# Side-chain edits at the interface of a nanobody and PDI3

The target is the protein disulfide isomerase PDI3 from Hexamita inflata, possibly a single domain of it.

Target sequence: MIALVVSFSQVLDVTNNLGQEIKKNKYILVNYCDTKNKFCNILKPKYDELAVQMESSQFVIAFIDCSLNKDSCKNNEVNNYPTLNLYISGKLVEEYNFGPKEVVDIKKWLQAWDGKEL

Starting nanobody binder, numbered sequentially along the chain like the target: QVQLQESGGGLVQAGDSLRLSCAASGRTISRDSLGWFRQAPGKEREFVAGISGIVEITHYADFVKGRFTISRDNVKNTVYLQMNSLKPEDTAVYYCAAARSLASGWPDPKDAYWGQGTQVTVSS

Folding the sequences together gives this model.
């Protein structure tokens, strides 16, 4: 019997394999953050809830800690945190701009991309 | 480079409507995410409404409560904000913004292009 109580995180940590996961997953949303950033910390519980609500979808909900891998974030031209980038079939298709970073709003945006490509 | 110019502001009475326009020049904005923000004196600039560039999903701040509608006309390279049932608390300078696939934060995207603003004043 395993005595470990583990909280399941539905968010995929891609801090060390961002490029691989972008290529591997047909639909992947990446939250670029620094864990010391105030707005990243405000977003985190909402992002965790988004991942729960998207569990049955084709969208992989991922995050990268840019403080632990600055080069990966710089190579993806991320200069501000948080940044939410949607990749489809290995290509950046859109950044989530000009909307509230709330579960209902981000989910609405992702669902509009379902079945689409650039 | 894109230049954004807002228009349509003015002095109106509570309950009135206004339509703000934001004309873009220098490039087409048909694939850009577009937004309207506002700033009252002594307050931070705050998000009002946005439309995503590709899938055209609209978003509104909670205080809008169905009173405002964002739209765009790609032929005219223009984004609009239809404001109905205006209240004195809507008094502010309204700014439009455009961003293409750039890193940004909400509510004030750092890599966005901003207009100069148009004043909306709602008297009681």
């Amino acid at each position: 019997m395993i005595a470990l109580v583990v909280s399941f995180s539905q968010v995929l940590d891609v801090t060390n394999n961002l490029g691989q996961e972008i290529k591997k997953n047909k639909y992947i949303l990446v939250n670029y953050c620094d864990t010391k950033n105030k707005f990243c910390n405000i977003l985190k519980p909402k992002y965790d809830e988004l991942a729960v609500q998207m569990e049955s979808s084709q969208f992989v909900i991922a995050f990268i800690d840019c403080s632990l891998n600055k080069d990966s974030c710089k190579n993806n031209e991320v200069n501000n945190y948080p940044t939410l980038n949607l990749y489809i079939s290995g290509k950046l298709v859109e950044e989530y701009n000009f909307g509230p970073k709330e579960v209902v709003d981000i989910k609405k945006w992702l669902q509009a991309w379902d079945g689409k490509e650039l | 480079q894109v230049q954004l110019q807002e228009s349509g502001g003015g002095l109106v009475q509570a309950g009135d409507s206004l339509r703000l326009s934001c004309a873009a020049s220098g490039r087409t904005i048909s694939r850009d995410s577009l937004g309207w923000f506002r700033q009252a004196p002594g307050k931070e600039r705050e998000f009002v409404a946005g439309i995503s560039g590709i899938v055209e999903i609209t978003h509104y701040a909670d205080f809008v409560k169905g009173r405002f509608t964002i739209s765009r006309d790609n032929v005219k390279n223009t984004v609009y904000l239809q404001m109905n049932s205006l209240k004195p608390e809507d008094t502010a300078v309204y700014y439009c913004a455009a961003a293409r696939s750039l890193a940004s934060g909400w509510p004030d995207p750092k890599d966005a292009y901003w207009g100069q603003g148009t004043q909306v004043t709602v008297s009681s």

All structures and binding outcomes described here are computational predictions, and none comes from an assay.

## The target segment from Glu94 to Pro100

The first variant, Gly53→Glu in the binder's CDR2, is predicted to be harmful. In the starting design, the backbone of Gly53 hydrogen-bonds to target Glu94. With glutamate there, the complex has no reliable modelled arrangement, so its contacts cannot be compared. Crowding and repulsion between the acidic side chains are both plausible causes. The starting design remains the parent sequence, the best so far and the basis for the next edit.

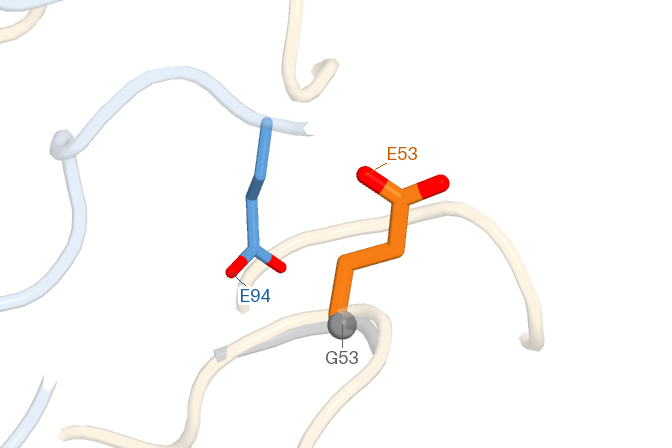
Binder Gly53→Glu beside target Glu94, with the old side chain in gray, the new one in orange and target residues in blue. The close-ups each come from a single predicted structure, whose polar contacts are dashed; the text follows the consensus of the predictions, so the two can differ.

Ala112→Ile, in the binder's CDR3, is predicted to be helpful. The alanine only grazes target Phe98, whereas isoleucine packs against it, probably because a longer hydrophobic side chain can reach the ring. The binder also shifts on the target, and its residues Leu102, Ala103 and Ser104 lose their backbone hydrogen bonds to target Glu95. The variant comes out ahead despite those losses, and Ile112 enters the parent sequence.

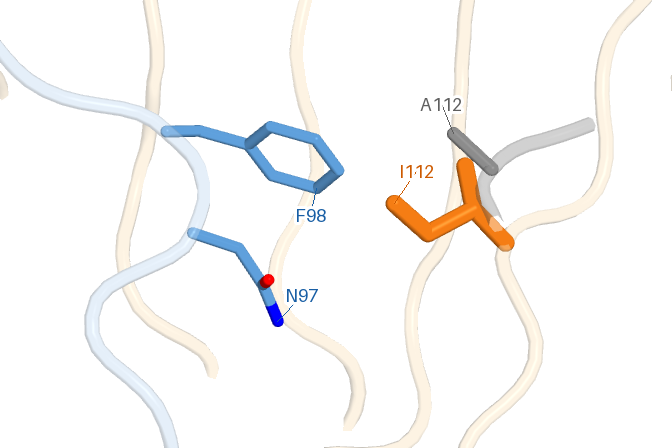
Binder Ala112→Ile with target Asn97 and Phe98.

Also in CDR3, Ala99→Lys is predicted to be helpful. Alanine packs against target Asn97 and Phe98, and lysine keeps that packing while adding a salt bridge to target Glu95. Binder Ile54 also gains contact with target Glu94. Lysine seems suited to this position because its hydrocarbon stem can lie against the ring while its charged tip reaches the carboxylate. The edit is carried forward.

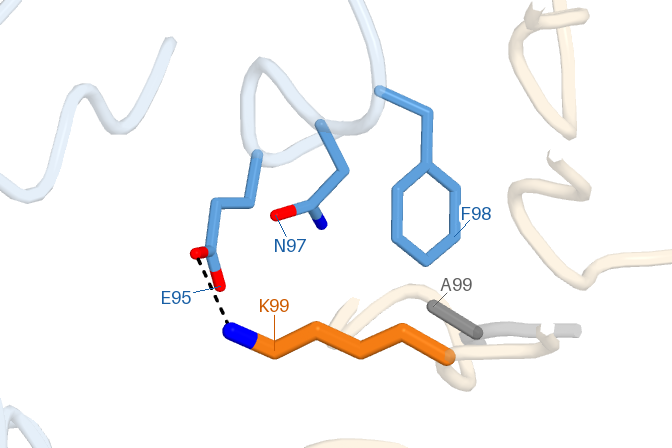
Binder Ala99→Lys with target Glu95, Asn97 and Phe98.

The CDR2 edit His59→Ile is predicted to be harmful. Histidine lies against target Tyr96, Gly99, Pro100 and Asp105, and hydrogen-bonds to Asp105. Isoleucine still touches Tyr96 and Asp105, but it cannot form that bond and no longer meets Gly99 or Pro100. New packing and a hydrogen bond between binder Ser33 and target Asn97 do not compensate. The site appears to favor a flat, polar ring over a branched hydrocarbon, and His59 stays.

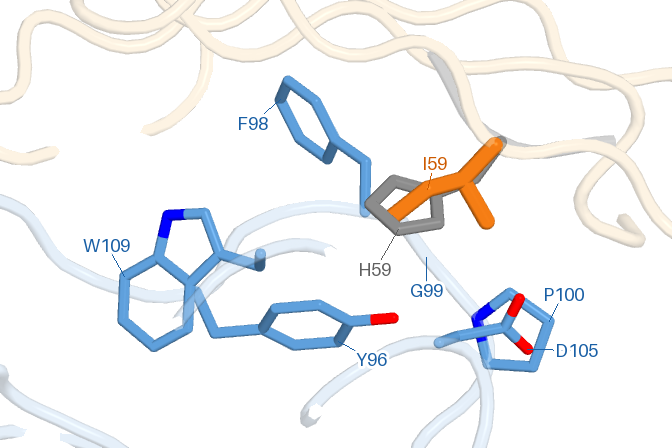
Binder His59→Ile among target Tyr96, Gly99, Pro100 and Asp105.

## Around target Leu92, Phe98 and Trp113

Together, the CDR3 edits Ser101→Ile and Ala103→Phe are predicted to be harmless, with no clear gain. Binder Ser101 hydrogen-bonds to the backbone of target Val93, while isoleucine instead packs against Leu92, Glu94 and Glu95. At binder position 103, alanine's contact with Val93 gives way to phenylalanine's with target Leu92 and Leu118. Binder Leu102 meanwhile loses touch with Leu92. The added hydrophobic packing may simply offset what is lost, and neither edit is kept.

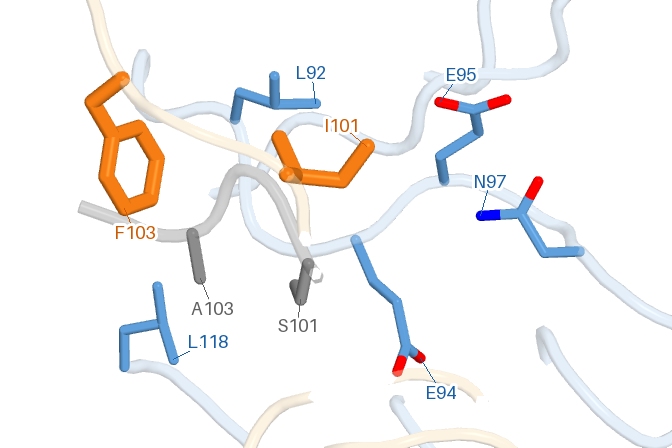
Binder Ser101→Ile and Ala103→Phe near target Leu92, Glu94, Glu95 and Leu118, with the old binder superimposed on the new pose.

Ala97→Tyr in CDR3 is predicted to be very harmful. The alanine packs against target Phe98, whereas tyrosine gives up that contact and hydrogen-bonds to the backbone of target Asn97. Binder Phe37, Lys99 and Ile112 all lose their packing on Phe98 too. There are gains, as binder Ser33 hydrogen-bonds to Asn97 and binder Ser52 bonds to target Glu94 and touches Phe98, but they fall well short. The likely explanation is that tyrosine occupies space the target's ring needs. The parent sequence keeps Ala97.

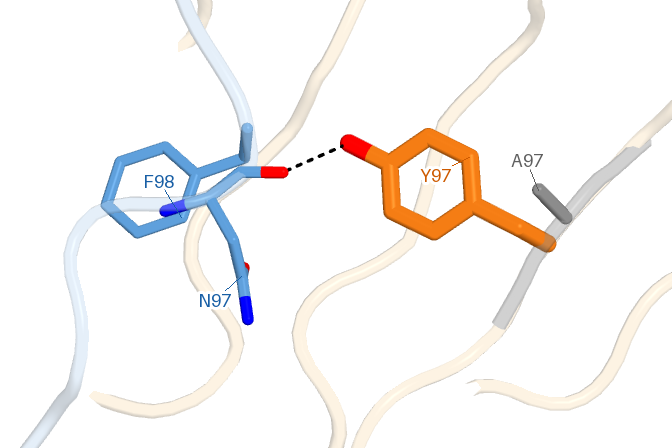
Binder Ala97→Tyr with target Asn97 and Phe98.

A variant combining Ser33→Leu in CDR1 with Ile54→Phe in CDR2 is predicted to be harmless, performing much like the parent sequence. Serine touches target Phe98, and leucine extends the contact to Glu94 and Asn97. Phenylalanine retains the isoleucine's backbone hydrogen bond to Glu94 and its packing on target Trp113, but not its packing on Glu94. Binder Lys99 also loses contact with Asn97. The larger side chains seem to redistribute contacts without improving the fit, and the pair is not adopted.

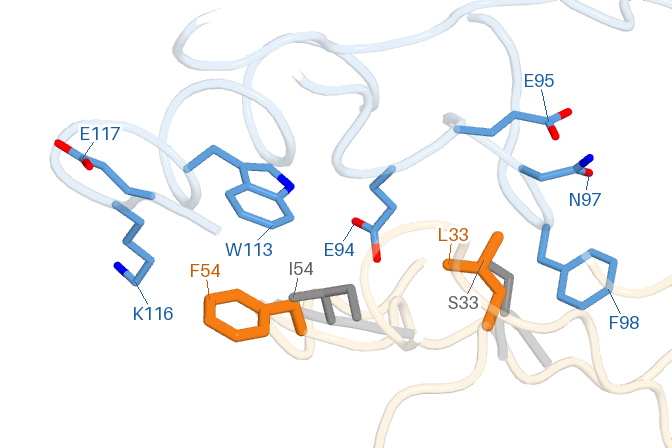
Binder Ser33→Leu and Ile54→Phe near target Glu94, Asn97, Phe98 and Trp113.

## CDR1 and CDR2 on the target surface

Arg31→Ser in CDR1 is predicted to be harmless, leaving the outcome essentially unchanged. Neither residue makes a consistent contact with the target, which probably explains why removing a positive charge here matters so little. Arg31 remains in the parent sequence.

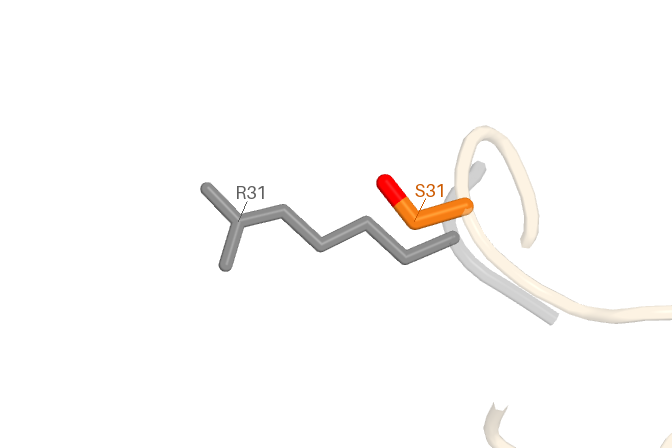
Binder Arg31→Ser, with no target residue near enough to be drawn.

In CDR2, Val55→Pro is predicted to be very harmful. Proline packs against target Ala112 and Trp113, just as valine does. The losses fall on its neighbors, since binder Gly53 and Ile54 no longer form backbone hydrogen bonds to target Glu94, and Ile54 stops packing against it. Proline restricts the backbone and lacks an amide hydrogen, so it probably disturbs the loop shape those bonds require. Val55 is retained.

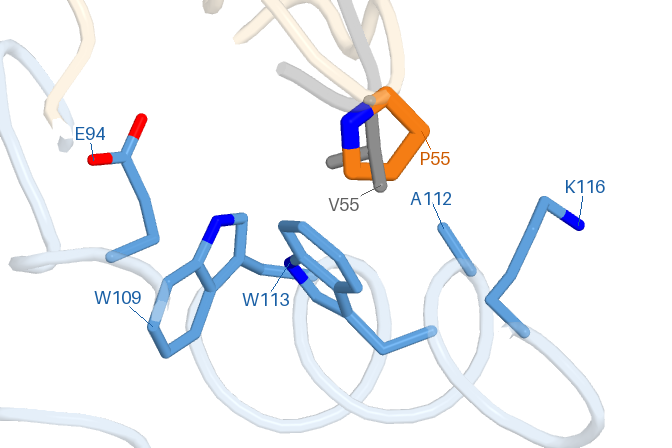
Binder Val55→Pro with target Glu94, Ala112 and Trp113.

Pairing Gly35→Trp in CDR1 with His59→Arg in CDR2 is predicted to be severely harmful. In the parent sequence, Gly35 makes only marginal contact with target Phe98, while His59 bonds to target Asp105 and packs against it, Tyr96, Gly99 and Pro100. The variant yields no dependable model of the complex. Tryptophan may crowd Phe98, or arginine may fit the histidine's site poorly, but the effects cannot be separated. Both edits are discarded.

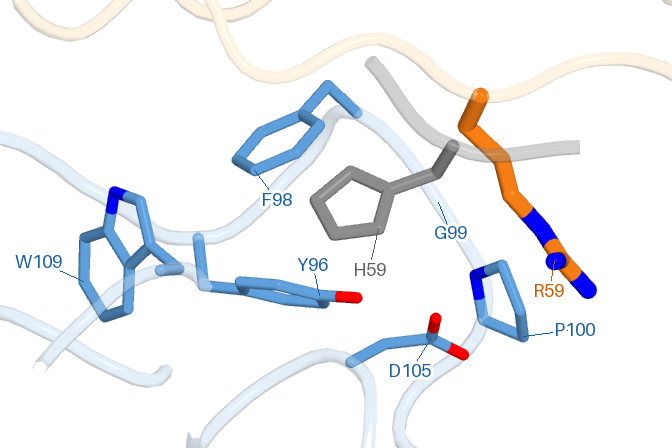
The binder's His59→Arg edit with target Tyr96, Gly99, Pro100 and Asp105.

The variant with Ser52→Glu in CDR2 and Ser104→Gly in CDR3 is predicted to be very harmful. Ser52 only brushes target Glu94 and Trp109. Glutamate packs against target Tyr96, Asn97 and Trp109 and hydrogen-bonds to the backbone of Asn97, Phe98 and Gly99, while binder Ser33 gains packing and a hydrogen bond with Asn97. Position 104 has no stable target contact as either serine or glycine.

Against these gains, binder Gly53 loses its backbone bond to Glu94, Ile54 its packing on Glu94, and Ala97 its packing on Phe98. Burying a carboxylate may cost more than its new bonds repay, although a more flexible CDR3 could also contribute. The parent sequence is unchanged.

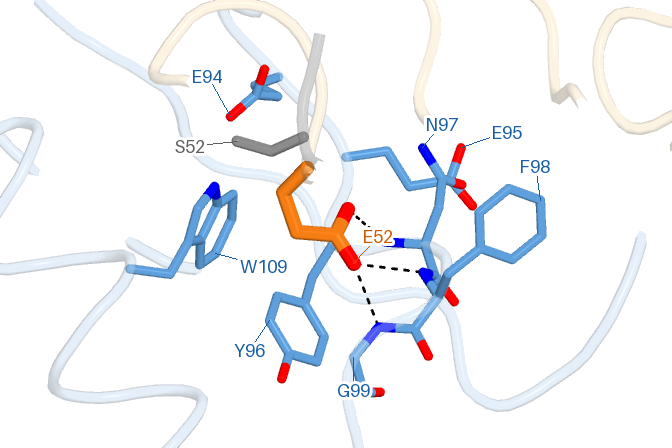
The binder's Ser52→Glu edit with target Glu94, Tyr96, Asn97, Phe98, Gly99 and Trp109.

## CDR3 beside target Glu95 and Phe98, and the periphery

Ala97→Ile in CDR3 is predicted to be very harmful. Like alanine, isoleucine packs against target Phe98, but binder Ile112 now loses its contact with the ring, and the only gain is packing between binder Ser33 and target Asn97. Tyrosine at position 97 also separates Ile112 from Phe98. Together these variants suggest that the position needs a small side chain, whether the larger alternative is aromatic or aliphatic. Ala97 stays.

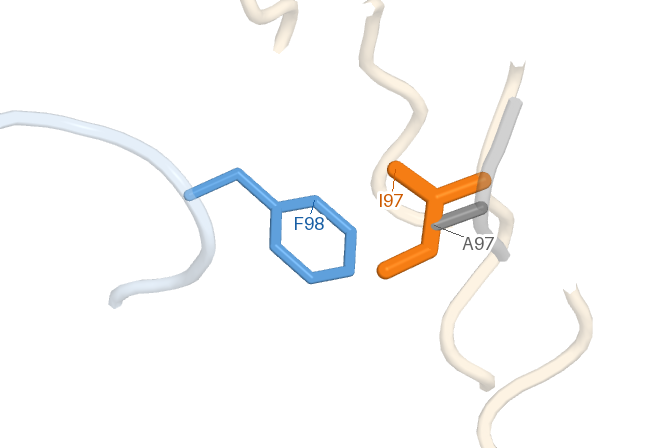
Binder Ala97→Ile beside target Phe98.

Made together, the CDR3 edits Leu102→Ala and Lys110→Arg are predicted to be helpful. Alanine preserves the leucine's contact with target Leu92. Lys110 has no persistent target partner in the parent sequence, whereas arginine forms a salt bridge with target Glu95. Binder Ser33 gains packing on target Asn97 as Lys99 loses it, and binder Ala103 no longer touches target Val93. The salt bridge is a plausible source of the gain, though this variant alone cannot assign the credit. Both edits enter the parent sequence.

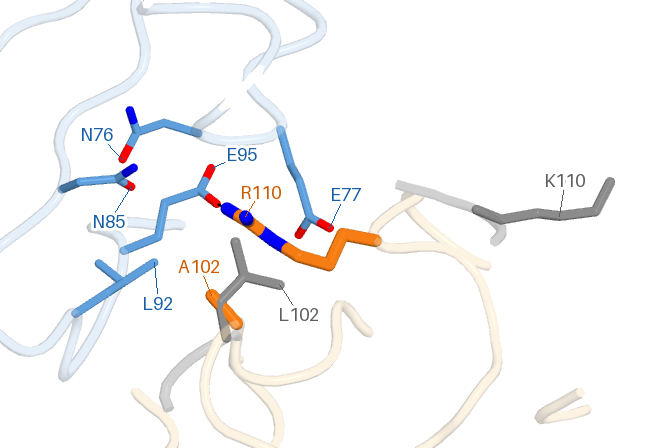
Binder Leu102→Ala and Lys110→Arg with target Leu92 and Glu95, the old binder being superimposed on the new pose.

The combination of Lys99→Ala and Arg110→Lys is predicted to be very harmful. Alanine at binder position 99 still packs against target Phe98 but cannot form the salt bridge to Glu95. Lysine at position 110 does maintain a salt bridge to Glu95 in this variant. Elsewhere, binder Ser33 loses contact with target Asn97, and Ile54 loses both its backbone bond and its packing with target Glu94. A positive charge at position 110 alone appears insufficient, and the parent sequence keeps Lys99 and Arg110.

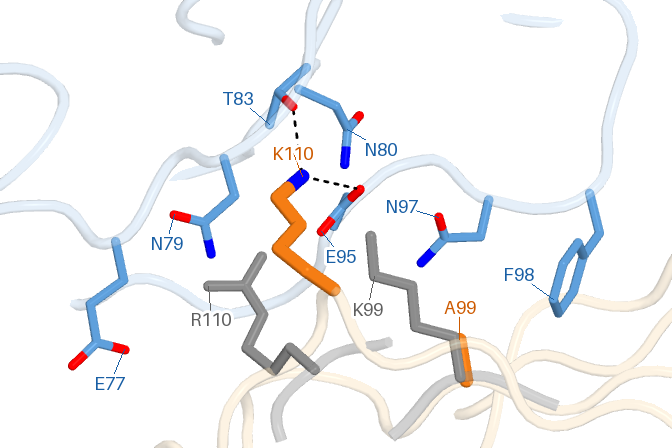
Binder Lys99→Ala and Arg110→Lys near target Glu95, Asn97 and Phe98.

On its own, Arg110→Lys is predicted to be harmful, though less so than the preceding pair. With Lys99 present, lysine at position 110 makes no lasting target contact, so the arginine's salt bridge to Glu95 disappears. Binder Ser33 again loses its packing on target Asn97. Arginine's longer reach and broader charged group may let it share Glu95 with Lys99. This variant isolates a benefit from Arg110, which is retained, and the greater harm from the pair implies that Lys99 contributes as well.

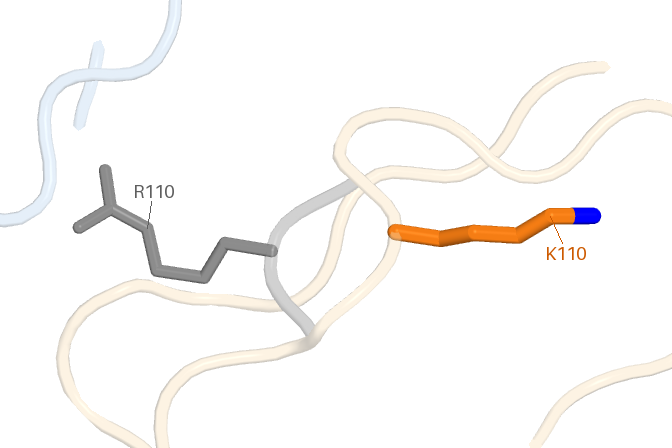
Binder Arg110→Lys, with the old binder superimposed on the new pose and no target residue close enough to be drawn.

Thr28→Ser in CDR1 is predicted to be harmless and brings no evident benefit. Neither side chain engages the target consistently, so the loss of a methyl group probably leaves the interface unaffected. The edit is not carried forward.

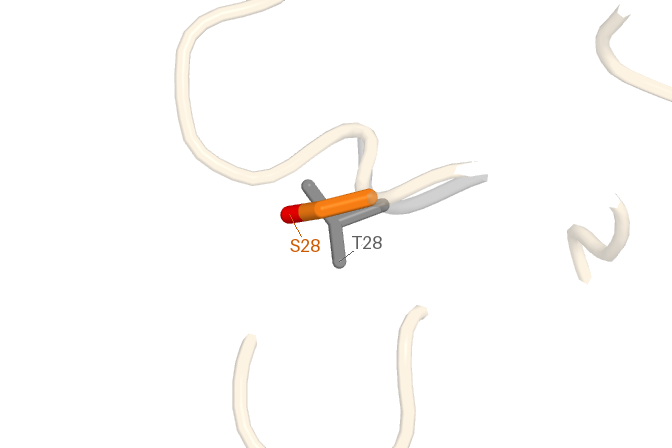
Binder Thr28→Ser, with no target residue near enough to be drawn.

## The resulting interface

The best design carries Ala99→Lys, Leu102→Ala, Lys110→Arg and Ala112→Ile, all in CDR3. It is predicted to bind far better than the starting design, and its interface is modelled with confidence.

Final binder sequence: QVQLQESGGGLVQAGDSLRLSCAASGRTISRDSLGWFRQAPGKEREFVAGISGIVEITHYADFVKGRFTISRDNVKNTVYLQMNSLKPEDTAVYYCAAKRSAASGWPDPRDIYWGQGTQVTVSS

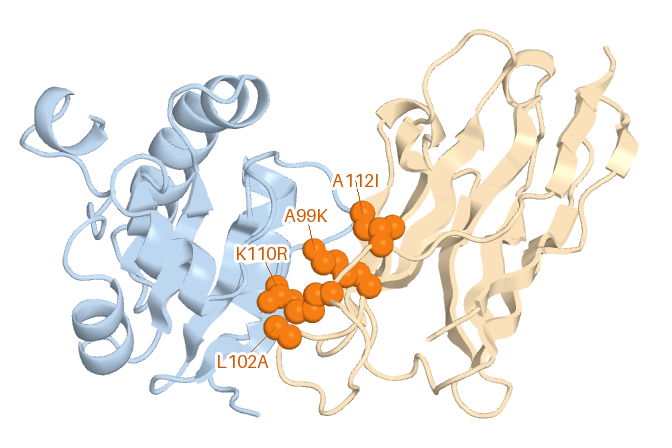
The whole final complex, with the target in pale blue, the binder in pale orange and side chains that differ from the start as orange spheres.

The predictions favor a binder that encloses target Phe98 without crowding it. Binder Ser33, Phe37, Phe47, Ala97, Lys99 and Ile112 surround the ring, with a small side chain preferred at position 97 and a larger hydrophobic one at 112. Target Glu95 is best met by positive charges, lysine at binder position 99 and arginine at 110.

In CDR2, the models favor preserving the backbone hydrogen bonds from Gly53 and Ile54 to target Glu94, and histidine at position 59 as the partner of target Asp105. Hydrophobic residues at binder positions 54, 55 and 57 cover the target helix from Lys108 to Trp113, where the backbone of binder Thr58 also bonds to Lys108.

The predictions disfavor bulk at binder position 97, proline at 55, glutamate at 53 and isoleucine at 59. Tryptophan at 35 with arginine at 59, and glutamate at 52 with glycine at 104, are disfavored as pairs. New contacts are not expected to help if they displace the packing around target Phe98 or the backbone bonds to target Glu94.